# Nanobody variants against a Roseobacteraceae sulfotransferase family protein

The target was a sulfotransferase family protein from Roseobacteraceae.

Target sequence: MISHPHRTIFVHIPKCGGQSVEQAFLDDLGLDWGQRAPLMLGRNPSKAVGPPRLAHLSAAQYTRHHFVTDKMWDDYFTFTVVRDPVARAVSLFNHLRPVETLRAFVHDWLPAQFTRAPDDRSAKFHFVRPQVDFLAGDGGTLLPDRVFHLETLGRDWPALQNTANLGAPLPHRNRSVDGATRRDLADKDLDQIVVLYAKDFEAFGYTQDAGQPKRRLFPSFGKGA

Starting nanobody, numbered sequentially rather than by an antibody scheme: ELQLVESGGGLVQAGGSLTVSCAASGFNVRRKAMGWSRQAPGKERELVAYIAVDGVTYYEDTVKGRFTISRDNAKNTLYLQMNSLKPEDTAMYYCARYKPGSYEPAYWGQGTQVTVSG

Computed backbone of the complex, before any changes:
């Protein structure tokens, strides 16, 4: 998402609560969801570069594919929302339903996407890839200015509003009660999710146990400049 | 045009206080990781204070409790308040903007000289 009035770019990782964030930016502009195209929330007209939905451009894709200039990326506030990788995997299953069971999703379908098409051009892999892959540049550093966690986003929302000059509250959304939940995962399913998304657990301070992530720590001070 | 311009350096007596400022243009100081580094004659440049986008601050051990980094959105300015100054704090002080989530500087100011006598 790009909001020029806010001078802000939101890197929307699939199934990390990003639509509520995007709705808040629309609300602040007096726009409804049908008017979302100016924020780059529509379909990608190019079949050659980028994802099918412009909302899911990775941080690197914004500049690499010339959706913004390097100056715009550097000048704008850039942020993302990350999610517990286990909860995200369950949400991906409930959304995609590519197979009948959560077990077949975790052990058969999902690993096949990681092996068969490990690049940016596979629309299926791009949707399910690790969250780090949306945020990392060529050197492996995270490109957005700020990383928020979905599990604490309600608490952290005033800080996001202040930095982005965003007036609107975070919209409350109803949860589906008909989908799979974390309780439907066996220990072997959890182990497989940990293997596939190991980068996300390490990068964002998540554990395989349900809970709030540990705060990301900066490296100790030393000679860096 | 992106610019970082330091000011407020000067001569101060040991035990004294000084505030150095960094006026930024071309971006908002609140939206980027910022810091202060210093370079004494014949020494390498060292990071002394850092402020993350979320407002969390980090200090080098020898300045911790004496130095305070802060920012003012209205003036688009980064500050370093230096108290209980020592002769070993004598250095050129540089403002920097950092790459996200790292201590790798993206942009440097020209620096301002701080000299502590005594």
């Amino acid at each position: 998402m790009i909001s020029h009035p806010h001078r802000t770019i939101f890197v929307h990782i699939p199934k990390c609560g990003g639509q509520s964030v995007e709705q808040a930016f629309l609300d602040d502009l007096g726009l409804d969801w049908g008017q979302r195209a100016p924020l780059m929330l529509g379909r990608n007209p190019s079949k050659a570069v980028g994802p099918p939905r412009l909302a899911h451009l990775s941080a690197a894709q914004y500049t690499r594919h010339h959706f913004v200039t390097d100056k715009m990326w550097d000048d704008y506030f850039t942020f993302t929302v990350v999610r517990d990788p286990v909860a995200r995997a369950v949400s991906l299953f409930n959304h995609l339903r590519p197979v009948e069971t959560l077990r077949a999703f975790v052990h058969d379908w999902l690993p096949a996407q990681f092996t068969r098409a490990p690049d940016d051009r596979s629309a299926k892999f791009h949707f399910v890839r690790p969250q780090v892959d949306f945020l990392a540049g060529d050197g492996g550093t995270l490109l957005p200015d700020r990383v928020f966690h979905l599990e604490t986003l309600g608490r952290d929302w005033p800080a996001l509003q202040n930095t982005a000059n965003l007036g609107a509250p975070l919209p409350h959304r109803n949860r589906s009660v008909d989908g799979a939940t974390r309780r439907d995962l066996a220990d072997k399913d959890l182990d497989q999710i940990v293997v596939l998304y190991a980068k996300d657990f390490e990068a964002f301070g998540y554990t395989q146990d349900a809970g709030q992530p540990k705060r990301r720590l900066f490296p100790s001070f030393g000679k860096g400049a | 045009e992106l610019q970082l311009v330091e000011s407020g350096g000067g001569l101060v007596q040991a035990g004294g206080s000084l505030t150095v400022s960094c006026a930024a243009s071309g971006f908002n100081v609140r939206r980027k990781a910022m810091g202060w580094s210093r370079q004494a004659p014949g020494k390498e440049r060292e990071l002394v204070a850092y402020i993350a986008v979320d407002g969390v601050t980090y200090y080098e051990d020898t300045v911790k409790g004496r130095f305070t980094i802060s920012r003012d959105n209205a003036k688009n300015t980064l500050y370093l308040q230096m108290n209980s100054l020592k002769p070993e704090d004598t250095a050129m002080y540089y403002c920097a903007r950092y790459k996200p989530g790292s201590y790798e500087p993206a942009y440097w100011g020209q620096g301002t000289q701080v000299t502590v006598s005594g």

All structures and binding outcomes described here were predicted computationally, not measured.

## 1. Arg30→Ser and Tyr58→Arg

In the starting nanobody, the first incumbent, CDR1 Arg30 grazed target Asn162 and Thr163, while CDR2 Tyr58 lay against target Phe218 and Phe221. Upon mutation of both, the complex was predicted to form about as readily, and the incumbent was retained. Ser30 still brushed target Thr163. Arg58 kept both phenylalanine contacts and hydrogen-bonded to the target Phe218 backbone, suggesting that a long polar side chain could stand in for the ring.

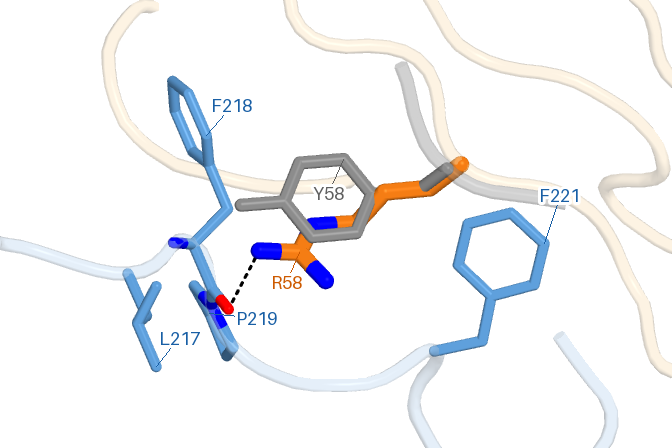
Tyr58→Arg, with the old side chain in gray, the new one in orange, and target Leu217, Phe218, Pro219 and Phe221 in blue. These views use one predicted model apiece and draw its polar contacts as dashes; the text counts only contacts that most of the models share.

## 2. Phe27→Thr and Tyr58→Phe

CDR1 Phe27 had no persistent target contact, whereas CDR2 Tyr58 rested on target Phe218 and Phe221. Together, the mutations weakened predicted affinity and were dropped. The candidate could not be placed reliably on the target. Phe27 may have supported its loop, or position 58 may have needed a polar group; the pairing left this unresolved.

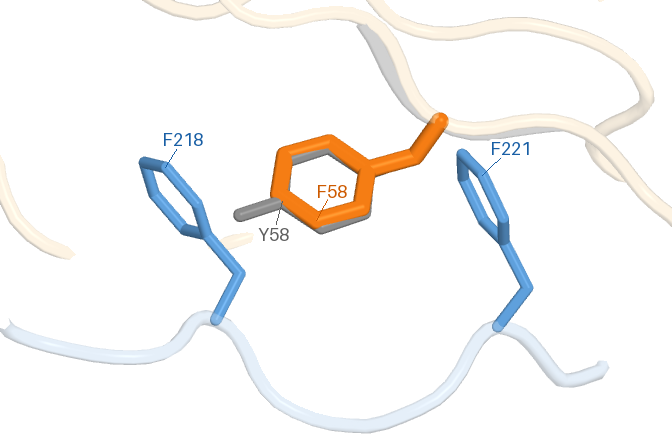
Tyr58→Phe, superimposed on the incumbent's pose beside target Phe218 and Phe221.

## 3. Pro100→Ile

CDR3 Pro100 sat against target Leu143, Pro144 and Asp145. Isoleucine, when placed in the incumbent, shifted modelled binding unfavorably and was not kept. No dependable binding geometry emerged. Its β-branched side chain may have fitted this surface less well than the compact proline ring.

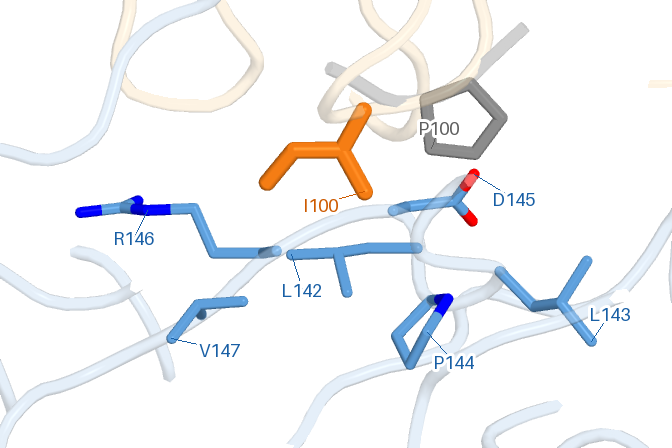
Pro100→Ile, with target residues Leu142 through Val147.

## 4. Lys32→Leu

CDR1 Lys32 formed a salt bridge with target Asp145, packed against it, and hydrogen-bonded to the backbone of target Asp74 and Tyr76. The expected effect of leucine on affinity was detrimental, so lysine stayed. The resulting complex was uncertain, but leucine can supply neither charge nor side-chain hydrogen bonds, which probably left these partners unsatisfied.

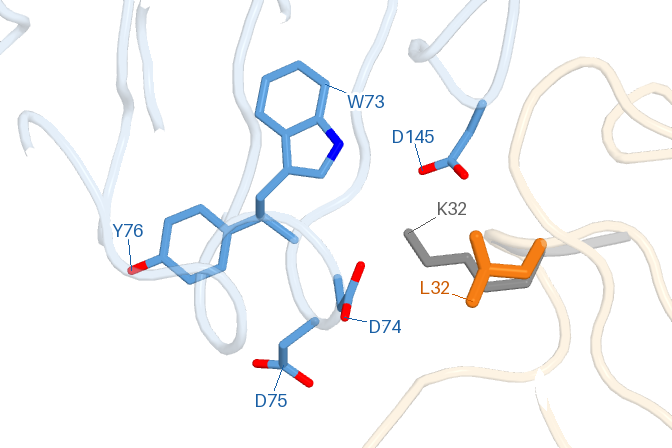
Lys32→Leu, overlaid on the incumbent's pose near target Asp74, Tyr76 and Asp145.

## 5. Lys32→Gln

Glutamine replaced the same CDR1 lysine that linked target Asp74, Tyr76 and Asp145. The substitution reduced predicted affinity and was discarded. No trustworthy pose was obtained. Because glutamine can donate hydrogen bonds but is shorter and uncharged, polarity alone appeared insufficient here.

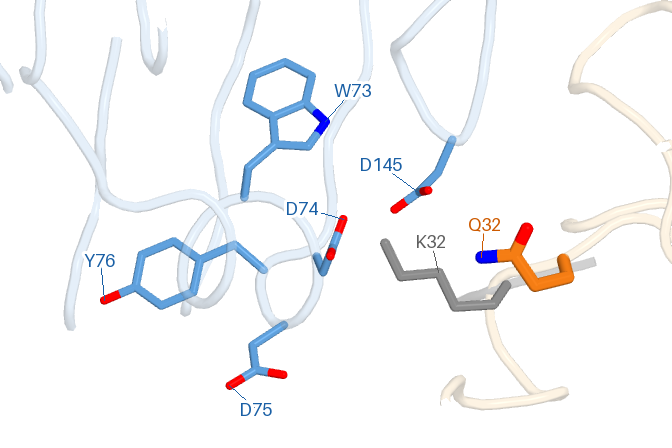
Lys32→Gln, with target Trp73 through Tyr76 and Asp145.

## 6. Tyr50→Phe and Pro100→Trp

CDR2 Tyr50 contacted target Phe221, and CDR3 Pro100 contacted target Leu143 through Asp145. Upon their joint mutation, the modelled complex formed more readily, and this candidate became the incumbent.

Phe50 reached both target Phe218 and Phe221, while Trp100 settled against target Leu142, Arg146, Val147 and Phe204. Binder Val53 also traded its contact with target Arg146 for one with Thr163. The large indole plausibly covered a mostly hydrophobic patch beyond proline's reach, although neither mutation was tested alone.

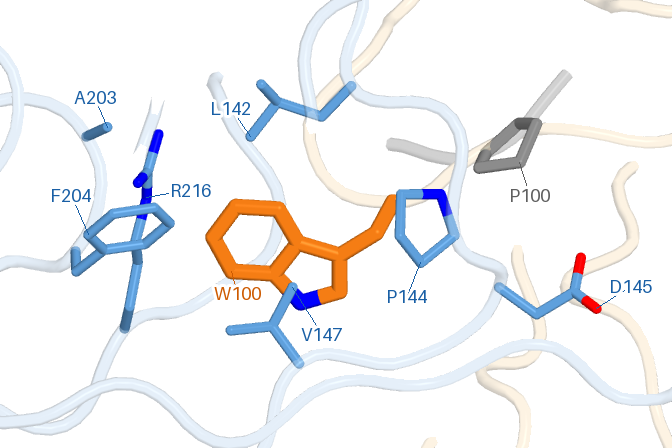
Pro100→Trp, with target residues including Leu142, Pro144, Val147 and Phe204.

## 7. Lys32→His

CDR1 Lys32 still paired with target Asp145 and the backbone of Asp74 and Tyr76. Histidine greatly weakened computed affinity and was rejected. The candidate had no well-defined binding mode. Histidine is shorter and mostly uncharged at neutral pH, so, as with leucine and glutamine, loss of charge and reach was the likely cause.

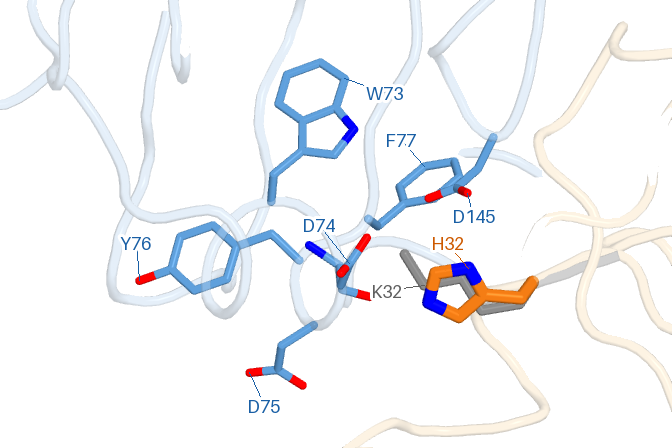
Lys32→His, superimposed on the incumbent's pose near target Asp74, Tyr76, Phe77 and Asp145.

## 8. Phe50→Asn and Trp100→Tyr

CDR2 Phe50 lay against target Phe218 and Phe221, and CDR3 Trp100 against target Leu142, Arg146, Val147 and Phe204. The two mutations, when introduced into the incumbent, shifted predicted binding unfavorably, and neither was kept. New contacts could not be assigned with confidence. Both replacements offered less hydrophobic surface, and either or both could have been responsible.

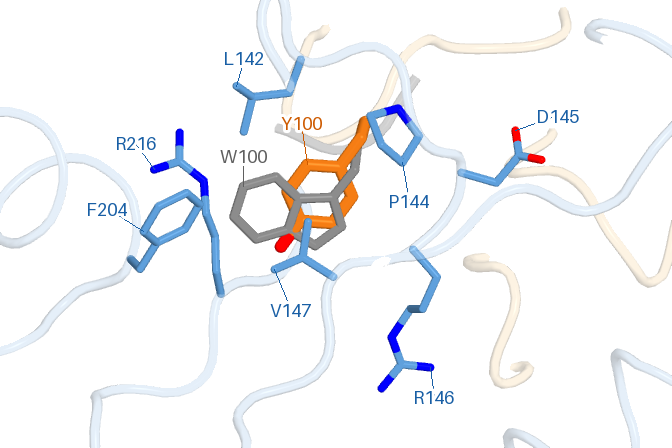
Trp100→Tyr, with target residues including Leu142, Arg146, Val147 and Phe204.

## 9. Tyr103→Trp

CDR3 Tyr103 lay along target Phe218 through Phe221 and hydrogen-bonded to the Pro219 backbone. The predicted effect of tryptophan on affinity was beneficial, and it was carried forward. Trp103 contacted target Phe218 and Phe221 without that hydrogen bond. A broader aromatic face against the two phenylalanines may have outweighed the lost interactions.

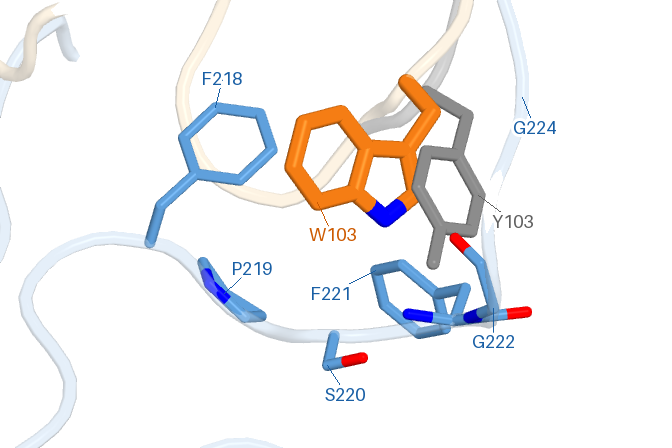
Tyr103→Trp, with target residues including Phe218, Pro219, Ser220 and Phe221.

## 10. Gly101→Asp

CDR3 Gly101 made only glancing contact with target Pro219. The aspartate substitution sharply reduced modelled affinity, and glycine was retained. The candidate's placement was unreliable. A side chain here may have crowded the interface or disfavored a backbone conformation readily accessible only to glycine.

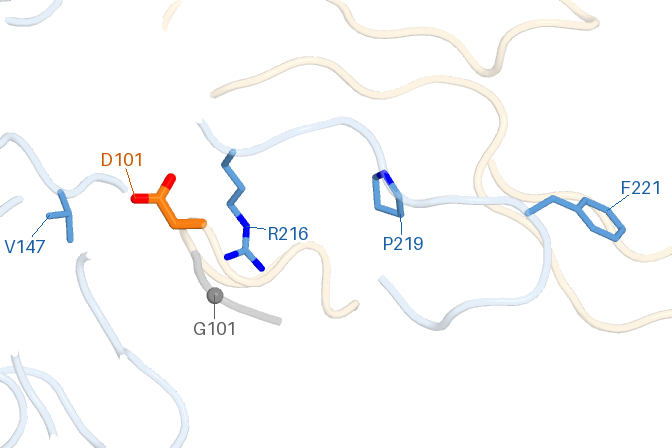
Gly101→Asp, with target Val147, Arg216, Pro219 and Phe221.

## 11. Asp54→Phe

CDR2 Asp54 formed a salt bridge with target Arg146 and touched target Leu217. Upon mutation to phenylalanine, the complex was predicted to form far less readily, so the incumbent stood. No credible pose was available to inspect. Replacing the arginine's charge partner with a bulky nonpolar ring probably accounted for the decline.

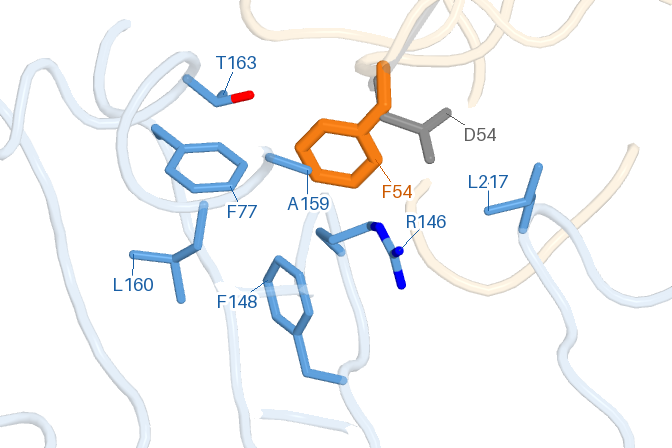
Asp54→Phe, overlaid on the incumbent's pose near target Arg146, Phe148, Thr163 and Leu217.

## 12. Lys99→Arg

CDR3 Lys99 only skimmed target Thr141, Leu142, Leu143 and Phe218. Arginine improved predicted affinity and became part of the incumbent. Arg99 packed against target Leu143. Since the charge was unchanged, the gain may have come from arginine's longer reach and flat guanidinium group, which can lie against nonpolar surfaces.

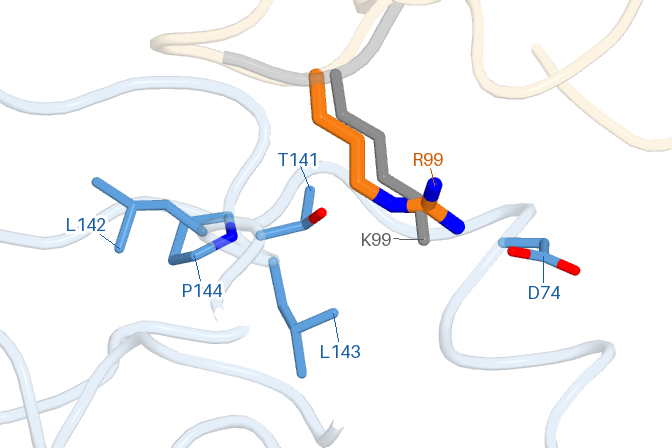
Lys99→Arg, with target Asp74 and Thr141 through Pro144.

## 13. Gly101→Lys

CDR3 Gly101 now lightly brushed target Phe218 and Pro219. Lysine, when placed in the incumbent, shifted computed binding very unfavorably and was dropped.

Lys101 hydrogen-bonded to the target Ala203 backbone, and binder Asp54 gained packing against target Arg146. However, binder Val56 and Arg99 lost their respective contacts with target Leu217 and Leu143, and binder Trp100 lost a main-chain hydrogen bond to target Pro144. With both charges poorly tolerated, glycine's small size or flexibility probably allowed its neighbors to seat properly.

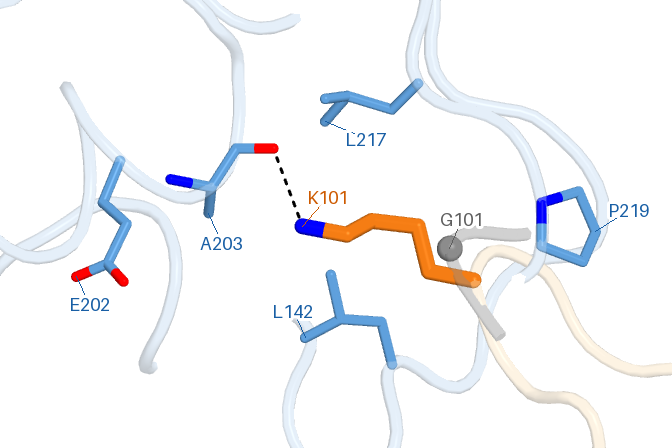
Gly101→Lys, with target Leu142, Glu202, Ala203, Leu217 and Pro219.

## 14. Ala52→Asp

CDR2 Ala52 made no consistent target contact in the incumbent. The expected effect of aspartate on affinity was beneficial, and the mutation was adopted. Asp52 merely grazed target Phe218, while binder Val56 lost its contact with target Leu217. These contacts did not explain the improvement.

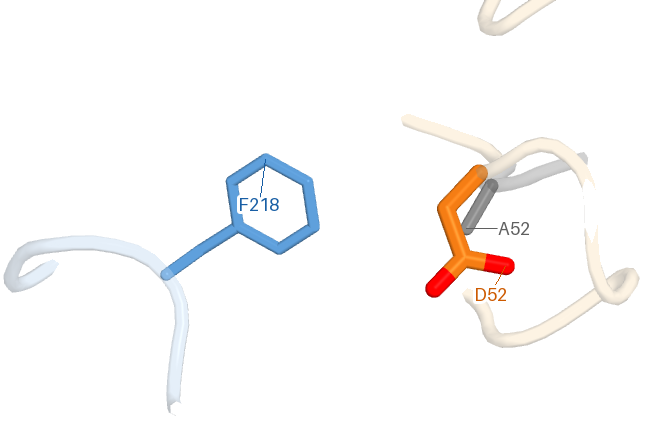
Ala52→Asp, beside target Phe218.

## 15. Arg97→Tyr

CDR3 Arg97 formed salt bridges with target Asp74 and Asp145, also packing against Asp74 and hydrogen-bonding to its backbone. The tyrosine substitution greatly reduced predicted affinity and was rejected. Tyr97 found no lasting partner on the target, the nanobody shifted, and binder Val53 lost contact with target Asp145. Arginine had probably anchored the pose by spanning two carboxylates, a role ill suited to a neutral ring.

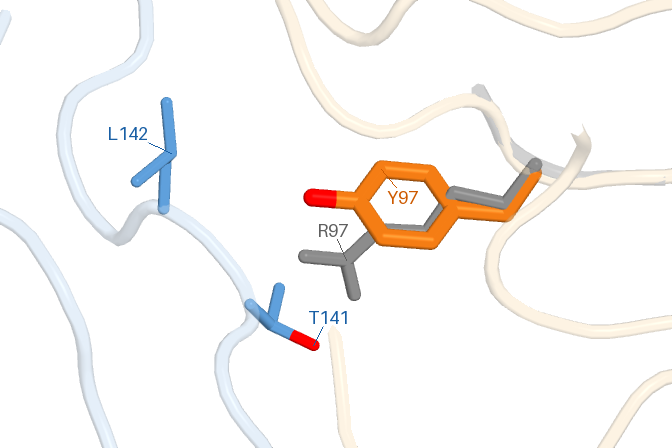
Arg97→Tyr, with the incumbent superimposed on the candidate's pose near target Thr141 and Leu142.

## 16. Arg31→Gln

CDR1 Arg31 hydrogen-bonded to the backbone of target His6, Arg7 and Thr163, and rested against target Phe77 and Thr163. Upon mutation to glutamine, the modelled complex formed about as readily, and the incumbent was retained.

Gln31 preserved the packing and the bond to target Thr163. Binder Val53 gained contact with target Arg146, while binder Arg99 lost target Leu143 and binder Trp100 lost its main-chain bond to target Pro144. The bonds to target His6 and Arg7 therefore seemed dispensable, or their loss was offset.

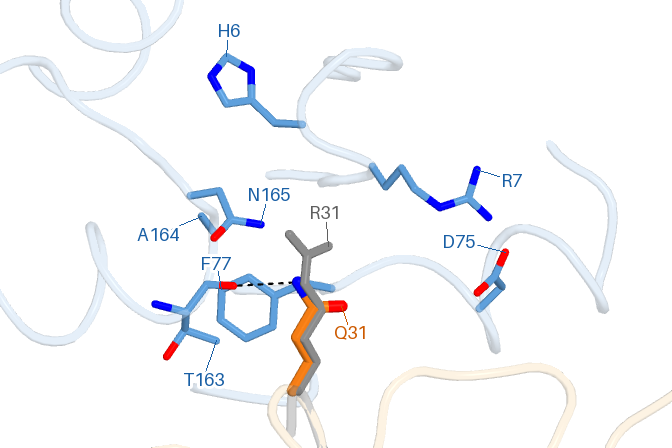
Arg31→Gln, with target residues including His6, Arg7, Phe77 and Thr163.

## Final design and target preferences

The top-ranked design was candidate 14, which carried Tyr50→Phe, Ala52→Asp, Lys99→Arg, Pro100→Trp and Tyr103→Trp. Its predicted binding was far better than that of the starting nanobody, and its interface was modelled with confidence.

Final sequence: ELQLVESGGGLVQAGGSLTVSCAASGFNVRRKAMGWSRQAPGKERELVAFIDVDGVTYYEDTVKGRFTISRDNAKNTLYLQMNSLKPEDTAMYYCARYRWGSWEPAYWGQGTQVTVSG

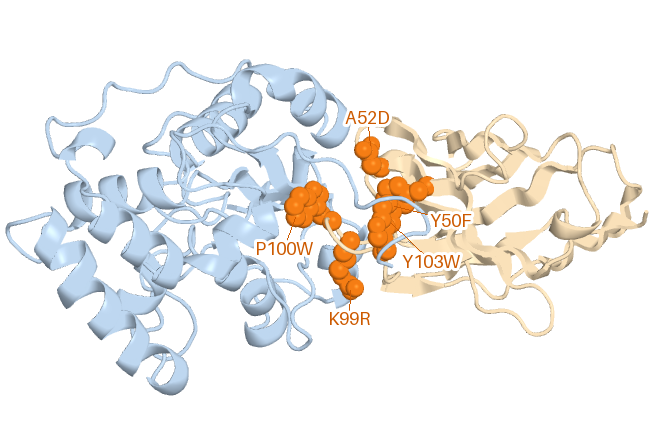
The whole final complex, with the target in pale blue, the binder in pale orange, and side chains that differ from the start as orange spheres.

The predictions favored complementary charges at three binder positions. Long, positive side chains, Lys32 and Arg97, engaged the acidic site formed by target Asp74 and Asp145, while a carboxylate at binder position 54 paired with target Arg146.

They also favored large aromatic residues in CDR3. Trp100 covered target Leu142, Val147 and Phe204, although its benefit was never separated from that of binder Phe50. Tryptophan was preferred to tyrosine at position 103, where it rested on target Phe218 and Pro219 in the final model. Arginine was preferred to lysine at binder position 99, beside target Leu143, and aspartate to alanine at position 52, for unclear reasons. The binder tolerated glutamine at position 31 and the combination of Ser30 with Arg58.

The predictions argued against neutral replacements for binder Lys32, Asp54 or Arg97, against isoleucine at position 100, and against shrinking positions 50 and 100 together. Pairing Thr27 with Phe58 was also disfavored. Position 101 was best left as glycine, since a side chain of either charge carried a large predicted cost.